# Side-chain changes in a minibinder for phosphopantetheine adenylyltransferase

The target is phosphopantetheine adenylyltransferase from Roseiflexus castenholzii: MTIAVYPGSFDPVTNGHLDIAARASRIFDTVIMAVFDRPNKQLLFSTDERVALLRESTRHLPRVKVDTYSTLTVDYVRSVGASVIVRGMRAVGDFEAEFQLAQINQTLAPDIDIVLFMASHRYTFFSSSTVREIASLGGDVSWLVPGPVVDALKRVYGRR

The starting design is a minibinder of 64 residues: DREAILREVAERYPNDARGQIAYLSALVRKSPEPSEEDRETARRLLKRAIKVGKYPKIVVVFPN

In silico complex, binder last:
């Protein structure tokens, strides 16, 4: 049984994140989308809200589970018996940063494999911060995020 | 048959991570729910790609 961890803030989850989770779930027996619970960081959604949105948005992915953590990612991965970290990366801007993060994690835990999924073409140009910015300005994000996230953003910003 | 070609390339060139990744991607894209046999094969190809790849313990999977 192979468990992979896909860590992130998921503030909020996007269709890009779901694409990565779906691709990973075709390979591994369990994929844990692990929401990092950071004290004192300004986030749009609470940890509970981010977890709820992830669970609602991954119901069609039976091998995907949702959890939270607040330790070093590698310590969490070991604590759940996982052996793989999954990350996505978009376009050129993400590549260097994600690769450096992967090397840091490999140094901290050489026994853990790291799999970087390059984003599908249709998801390479936006992030959660892109989604938050467009939504805050009254823009339509329905093509970027799952339906539950559209509804959640409408509740935060209101229709305009 | 594209899968058979990818399988043959991966088998003939086991030290080329690109071929390992190409074949595993084909196996898991056949279905939203790949068979357990196909997933096991994909995991073996992934381990091979990690082992023979340029960076220890790190591999990149392209969407193809």

Every structure and binding outcome described here comes from computation, and none has been measured.

The site has two parts. In one, the binder's segment from K57 to V61 runs alongside a target strand, forming backbone hydrogen bonds with target I114, L116 and M118, while its side chains meet target M89 and the helix bearing F99. In the other, the binder's second and third helices and the loop between them cover target R26, I27, F28, D29 and R63, a patch that mixes charged and nonpolar groups.

Each candidate is made from, and compared with, the parent sequence, meaning the best design up to that point.

## E33L

Binder E33, in the loop between the second and third helices, forms a salt bridge with target R63. After E33L, the modelled interface is plausibly less stable. The candidate has no reliable placement on the target, but a likely cause is that leucine cannot pair with the arginine's positive charge.

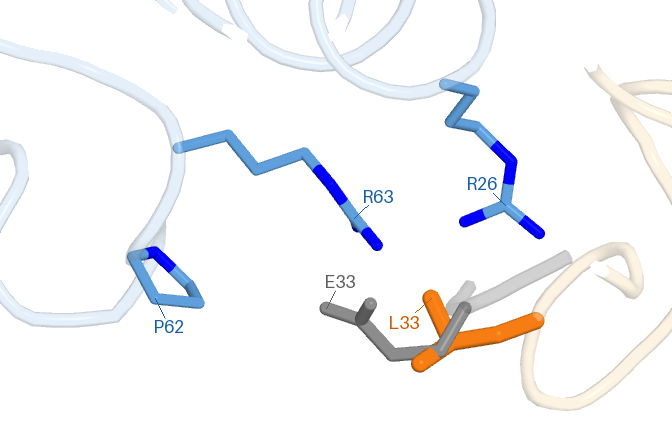
E33L is shown near target R26, P62 and R63, with the old side chain gray, the new one orange and the target residues blue. Dashes in these pictures mark polar contacts in a single prediction; the text follows the consensus of the predictions, so the two can differ.

## R43H and K57V

Binder R43, on the third helix, lies against target T2 and I27, hydrogen bonds to the I27 backbone and pairs with target D29. Binder K57, just before the strand, touches target Q106 and D111 and pairs with D113. When R43H and K57V enter the parent sequence, predicted binding declines. The new contacts are uncertain. Both changes remove a salt-bridging side chain, and their effects cannot be separated.

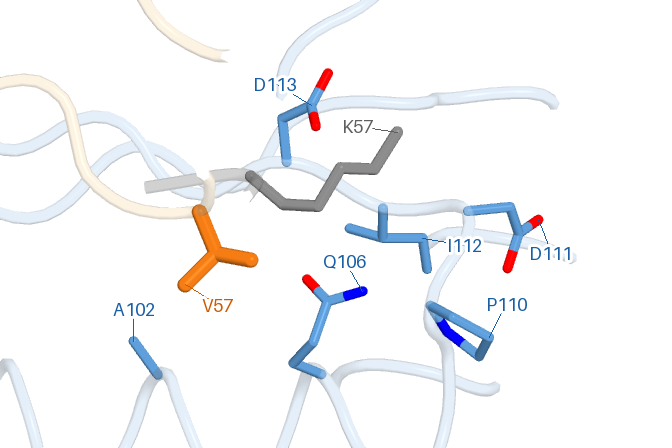
K57V is shown with target Q106, D111 and D113.

## R39P

Binder R39, also on the third helix, rests on target R26 and pairs with target D29, although it sits near the like charge of target R63. The expectation is that R39P weakens binding. No dependable complex emerges. Proline removes the charge and, lacking a backbone amide hydrogen, may also disturb the helix.

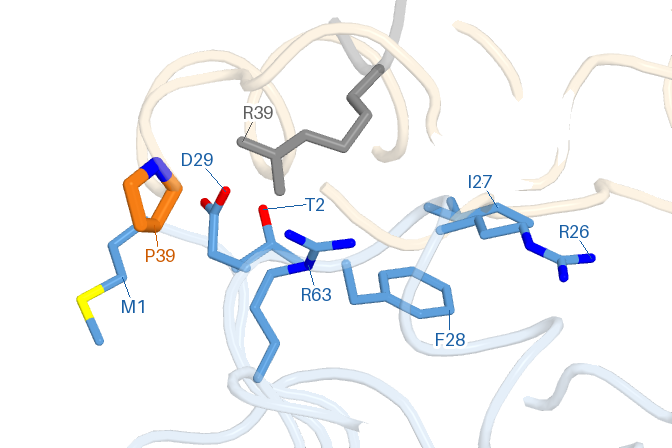
R39P is laid onto the parent's pose beside target R26, D29 and R63.

## R39F

This candidate puts an aromatic ring in place of the same arginine, next to target R26 and D29. Bearing R39F, the binder is predicted to hold the target less strongly. Its position is unresolved. Phenylalanine suits a helix better than proline does, so the lost salt bridge is a plausible cause common to both.

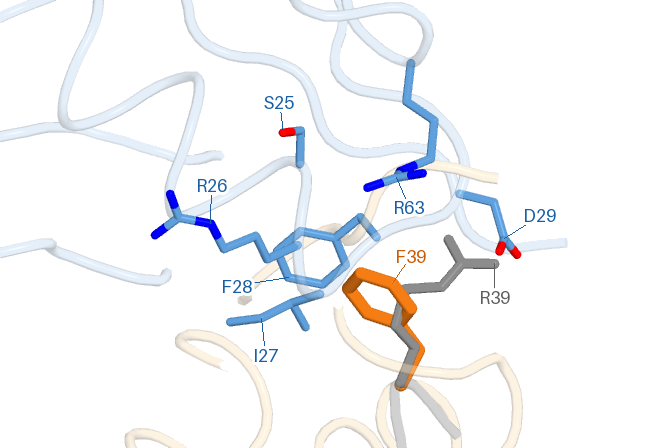
R39F is overlaid on the parent's pose near target R26, I27 and D29.

## R39K

Here R39K is examined, which retains the positive charge facing target D29. Computed binding is diminished by it, and again the binder cannot be placed with confidence. Charge alone therefore seems insufficient. Arginine's longer reach and flat guanidinium group may be needed to lie against target R26 while engaging the aspartate.

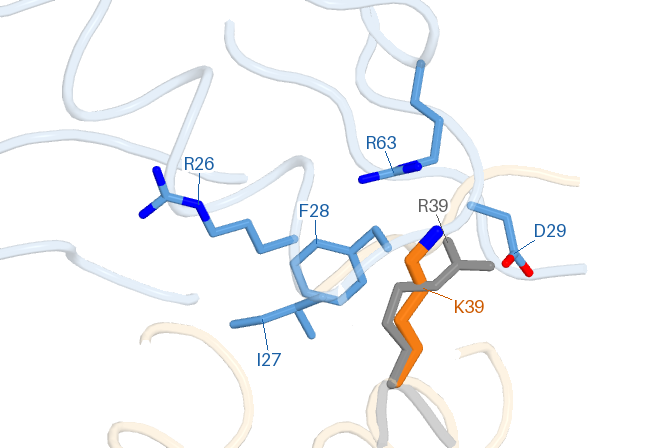
R39K is superimposed on the parent's pose with target R26, D29 and R63.

## I58R and V60D

On the binder's strand, I58 nestles against target F99, A102, Q103 and I114, and V60 against target M89 and L116. After I58R and V60D, the interface is predicted to be far less stable. No trustworthy arrangement is found. Burying charges against this largely nonpolar surface probably costs them their hydration with little in return, though either change could dominate.

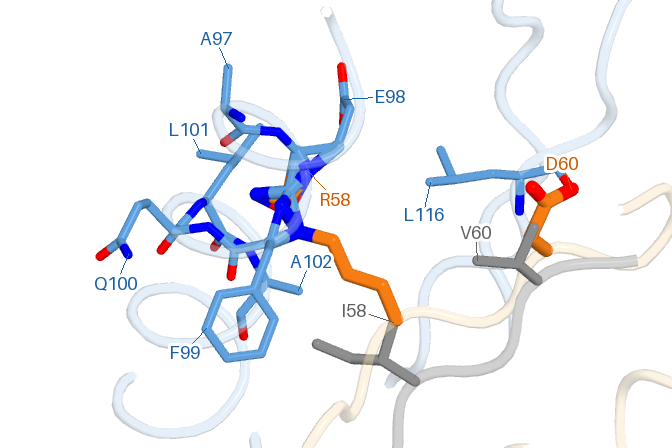
I58R and V60D are shown with target F99, A102 and L116.

## R43V and I50Y

Binder R43 engages target T2, I27 and D29, while binder I50, two helical turns along, touches target D113. With R43V and I50Y in the parent sequence, modelled binding declines. The bound geometry is unclear. Valine cannot reproduce arginine's polar bonds, and tyrosine may crowd the target strand, but the pair does not reveal which matters.

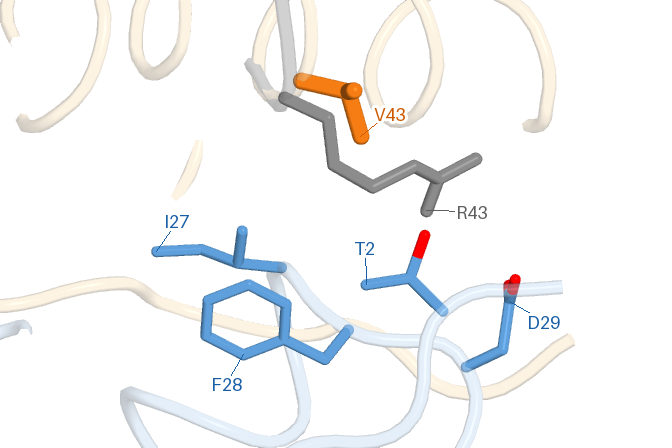
R43V is laid onto the parent's pose among target T2, I27, F28 and D29.

## I50R

Binder I50 now changes alone, placing a positive charge near its neighbor, target D113. The prediction is that I50R weakens binding. There is no reliable model in which to look for a new salt bridge. One possibility is that a long side chain fits poorly here, whatever its charge.

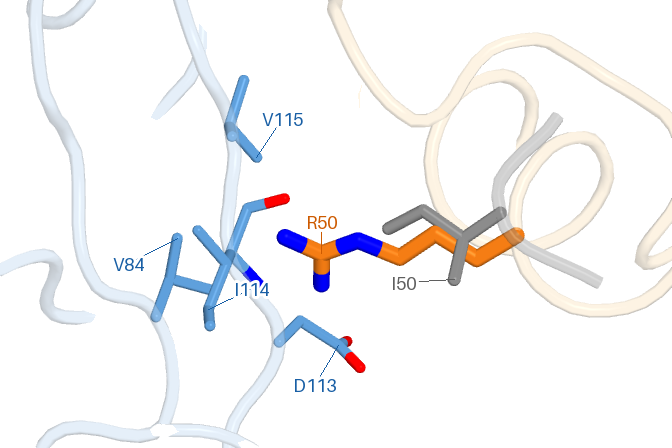
I50R is overlaid on the parent's pose near target V84, D113 and V115.

## P56V

Binder P56 lies in the loop leading into the strand and only grazes target Q106. Bearing P56V, the binder is expected to bind less strongly. The candidate's placement is uncertain, and so slight an original contact does not explain the result. Proline may help by restricting the shape of the loop.

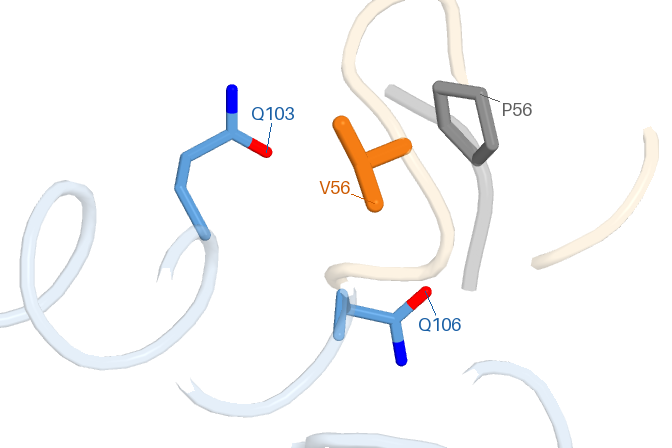
P56V is shown beside target Q103 and Q106.

## V28W and P63K

This candidate alters both parts of the interface: binder V28, on the second helix, touches target R26, and binder P63, beyond the strand, rests on target M118 and S120. Predicted binding is greatly diminished by V28W and P63K together. The new contacts cannot be assigned. Tryptophan may be too large, or flexible lysine may replace the compact proline ring poorly.

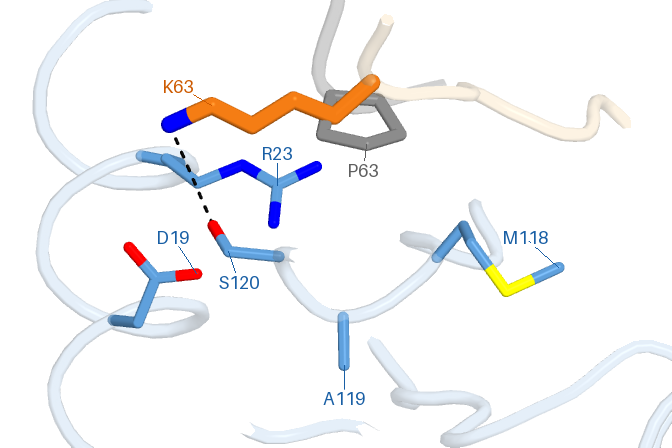
P63K is shown with target R23, M118 and S120.

## K57G

K57G removes the binder side chain that touches target Q106 and D111 and forms a salt bridge with target D113. After this change, the modelled interface is plausibly far more stable, and the candidate becomes the parent sequence.

Binder G57 keeps only the backbone hydrogen bond to target I114, so its own contacts do not account for the gain. Glycine can adopt backbone angles that are strained for other residues, and it may let the loop deliver the strand more comfortably. Valine, tried here alongside R43H, offers no such freedom. In the new parent, target D113 pairs with binder K47.

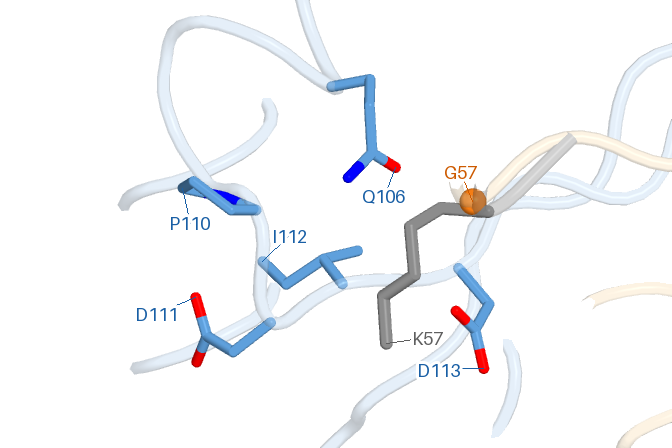
K57G is shown near target Q106, D111 and D113.

## R43N and V60I

In the parent sequence, now carrying G57, binder R43 still engages target T2, I27 and D29, and binder V60 meets target M89 and L116. When R43N and V60I are introduced, computed binding declines sharply.

Binder N43 hydrogen bonds to target T2 but loses target I27 and D29. Binder I60 keeps the valine's contacts and adds target F95. The loss of the arginine's network is the more evident explanation, although crowding by isoleucine cannot be excluded.

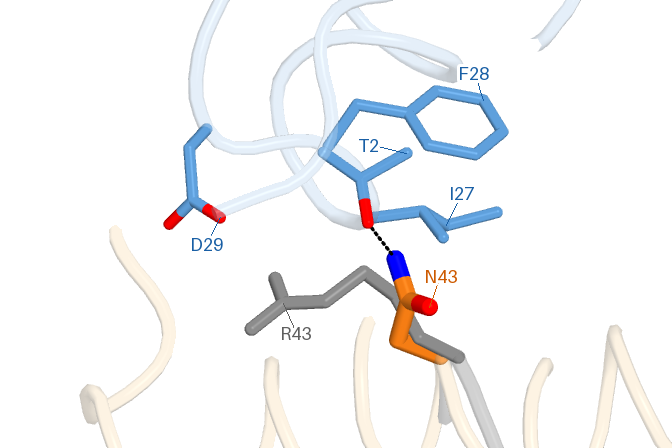
R43N is shown among target T2, I27, F28 and D29.

## R39Y

Binder R39 now lies against target R26, I27 and R63 while keeping its salt bridge to target D29. The expectation is that R39Y greatly weakens binding. The candidate settles into no convincing position. Tyrosine's failure, like those of proline, phenylalanine and lysine, suggests a need for arginine's shape and charge together.

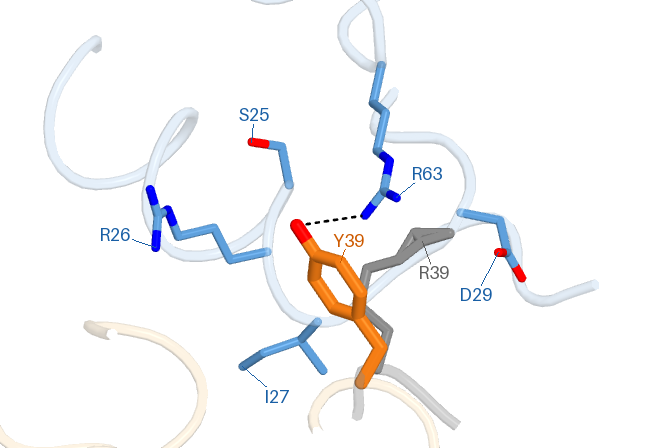
R39Y is shown with target R26, I27, D29 and R63.

## R43K and I58A

R43K keeps a positive charge facing target T2, I27 and D29, while I58A trims the side chain lying on target F99, A102, Q103, I114 and L116. Bearing both, the binder is predicted to bind less strongly.

Binder K43 retains the salt bridge and the packing against target I27, but loses the backbone hydrogen bond and target T2. Binder A58 scarcely reaches target F99, A102 and I114, and binder E40 comes near the like charge of target D29. Any of these differences could contribute.

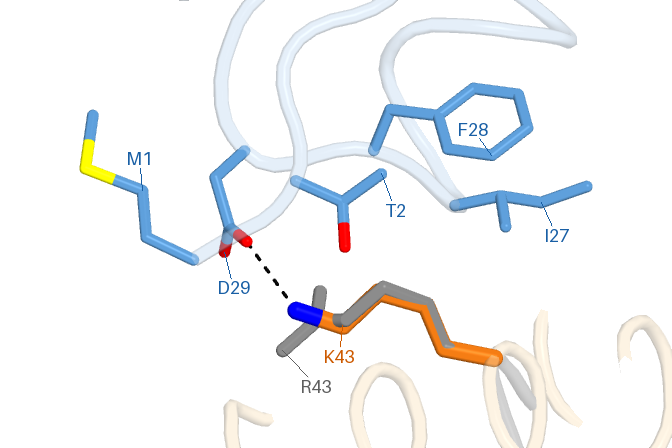
R43K is shown beside target T2, I27 and D29.

## E33Q and K47G

Here E33Q and K47G are examined, which neutralize the binder's salt-bridge partners for target R63 and D113, respectively. Modelled binding is diminished by them. Binder Q33 merely brushes target P62, and binder G47 has no lasting contact. The lost charge pairs are a likely cause, and glycine may also loosen the third helix, where flexibility is less welcome than in a loop.

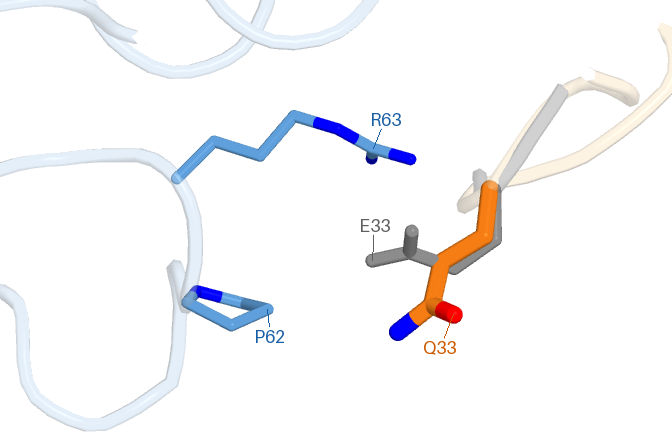
E33Q is shown with target P62 and R63.

## E33R

E33R reverses the charge of the binder residue paired with target R63. The computed interface is plausibly less stable afterward. Binder R33 finds no consistent partner, and a new hydrogen bond from binder R39 to the backbone of target F28 apparently fails to compensate. Leucine, glutamine and arginine all lack the negative charge, which is probably what this position contributes.

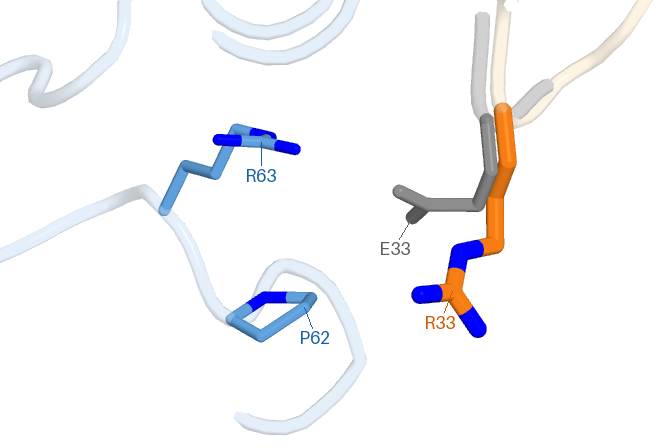
E33R is shown near target P62 and R63.

## V28I and K47R

Binder V28 lies against target R26 and I27, and binder K47 pairs with target D113. When the conservative changes V28I and K47R are introduced, predicted binding holds roughly steady, and neither is carried forward. Binder I28 keeps the same neighbors, while binder R47 makes no persistent contact. The salt bridge at position 47 may thus be dispensable, unless isoleucine offsets its loss.

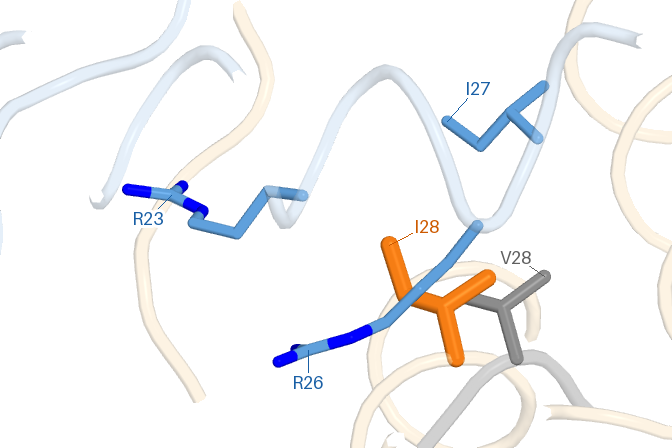
V28I is shown with target R23, R26 and I27.

## R29D and I50A

Binder R29, on the second helix, has no regular contact with the target, and binder I50 touches target D113. The prediction is that R29D and I50A together strengthen binding, and both pass into the parent sequence.

The binder's new D29 forms a salt bridge with target R26. Binder A50 hardly reaches target D113, and packing is lost between binder I58 and target I114 and between binder V59 and target V115. The new charge pair plausibly outweighs these losses. Alanine may also help, since it favors helices and leaves target D113 more open to water, but neither change is tested alone.

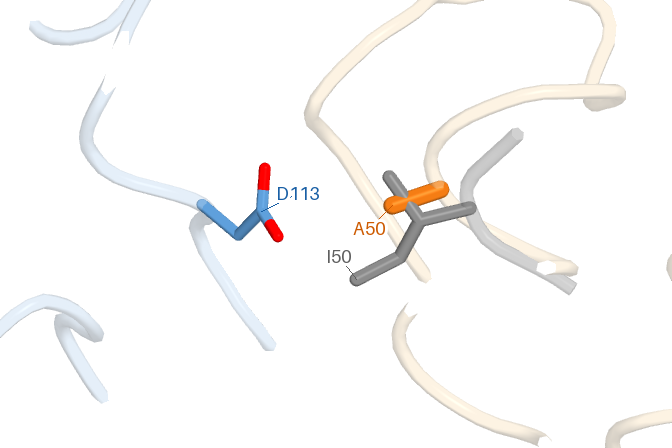
I50A is shown beside target D113.

## The design with R29D, I50A and K57G

The best design of the series, predicted to bind far better than the start, is: DREAILREVAERYPNDARGQIAYLSALVDKSPEPSEEDRETARRLLKRAAKVGKYPGIVVVFPN

Its interface is modelled with confidence and preserves both the strand pairing and the helical contacts.

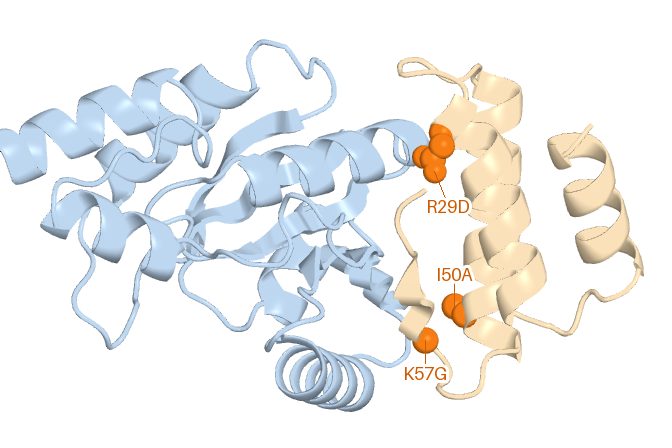
The whole final complex is shown with the target pale blue, the binder pale orange and the side chains that differ from the start as orange spheres.

## What the target asks of a binder

The predictions favor a binder strand that pairs with the backbone of target I114, L116 and M118 and presents nonpolar side chains: I58 toward target F99 and A102, and V60 toward target M89 and L116. Binder P63 continues the packing onto target M118 and S120. Leading into the strand, proline at 56 and glycine at 57 are preferred, and the glycine is the only change shown to give a predicted gain by itself.

On the helical side, the models favor arginines at binder positions 39 and 43 around target D29, and an acidic residue at 33 facing target R63. Binder V28 and L46 provide nonpolar cover for target I27. Aspartate at binder position 29, facing target R26, is favored in combination with alanine at 50.

The predictions argue against replacing binder R39, even with lysine, against removing the negative charge at 33, and against arginine at 50. With less certainty, because the changes come in pairs, they also discourage replacing binder R43, shrinking I58, placing charges at 58 and 60, and combining tryptophan at 28 with lysine at 63.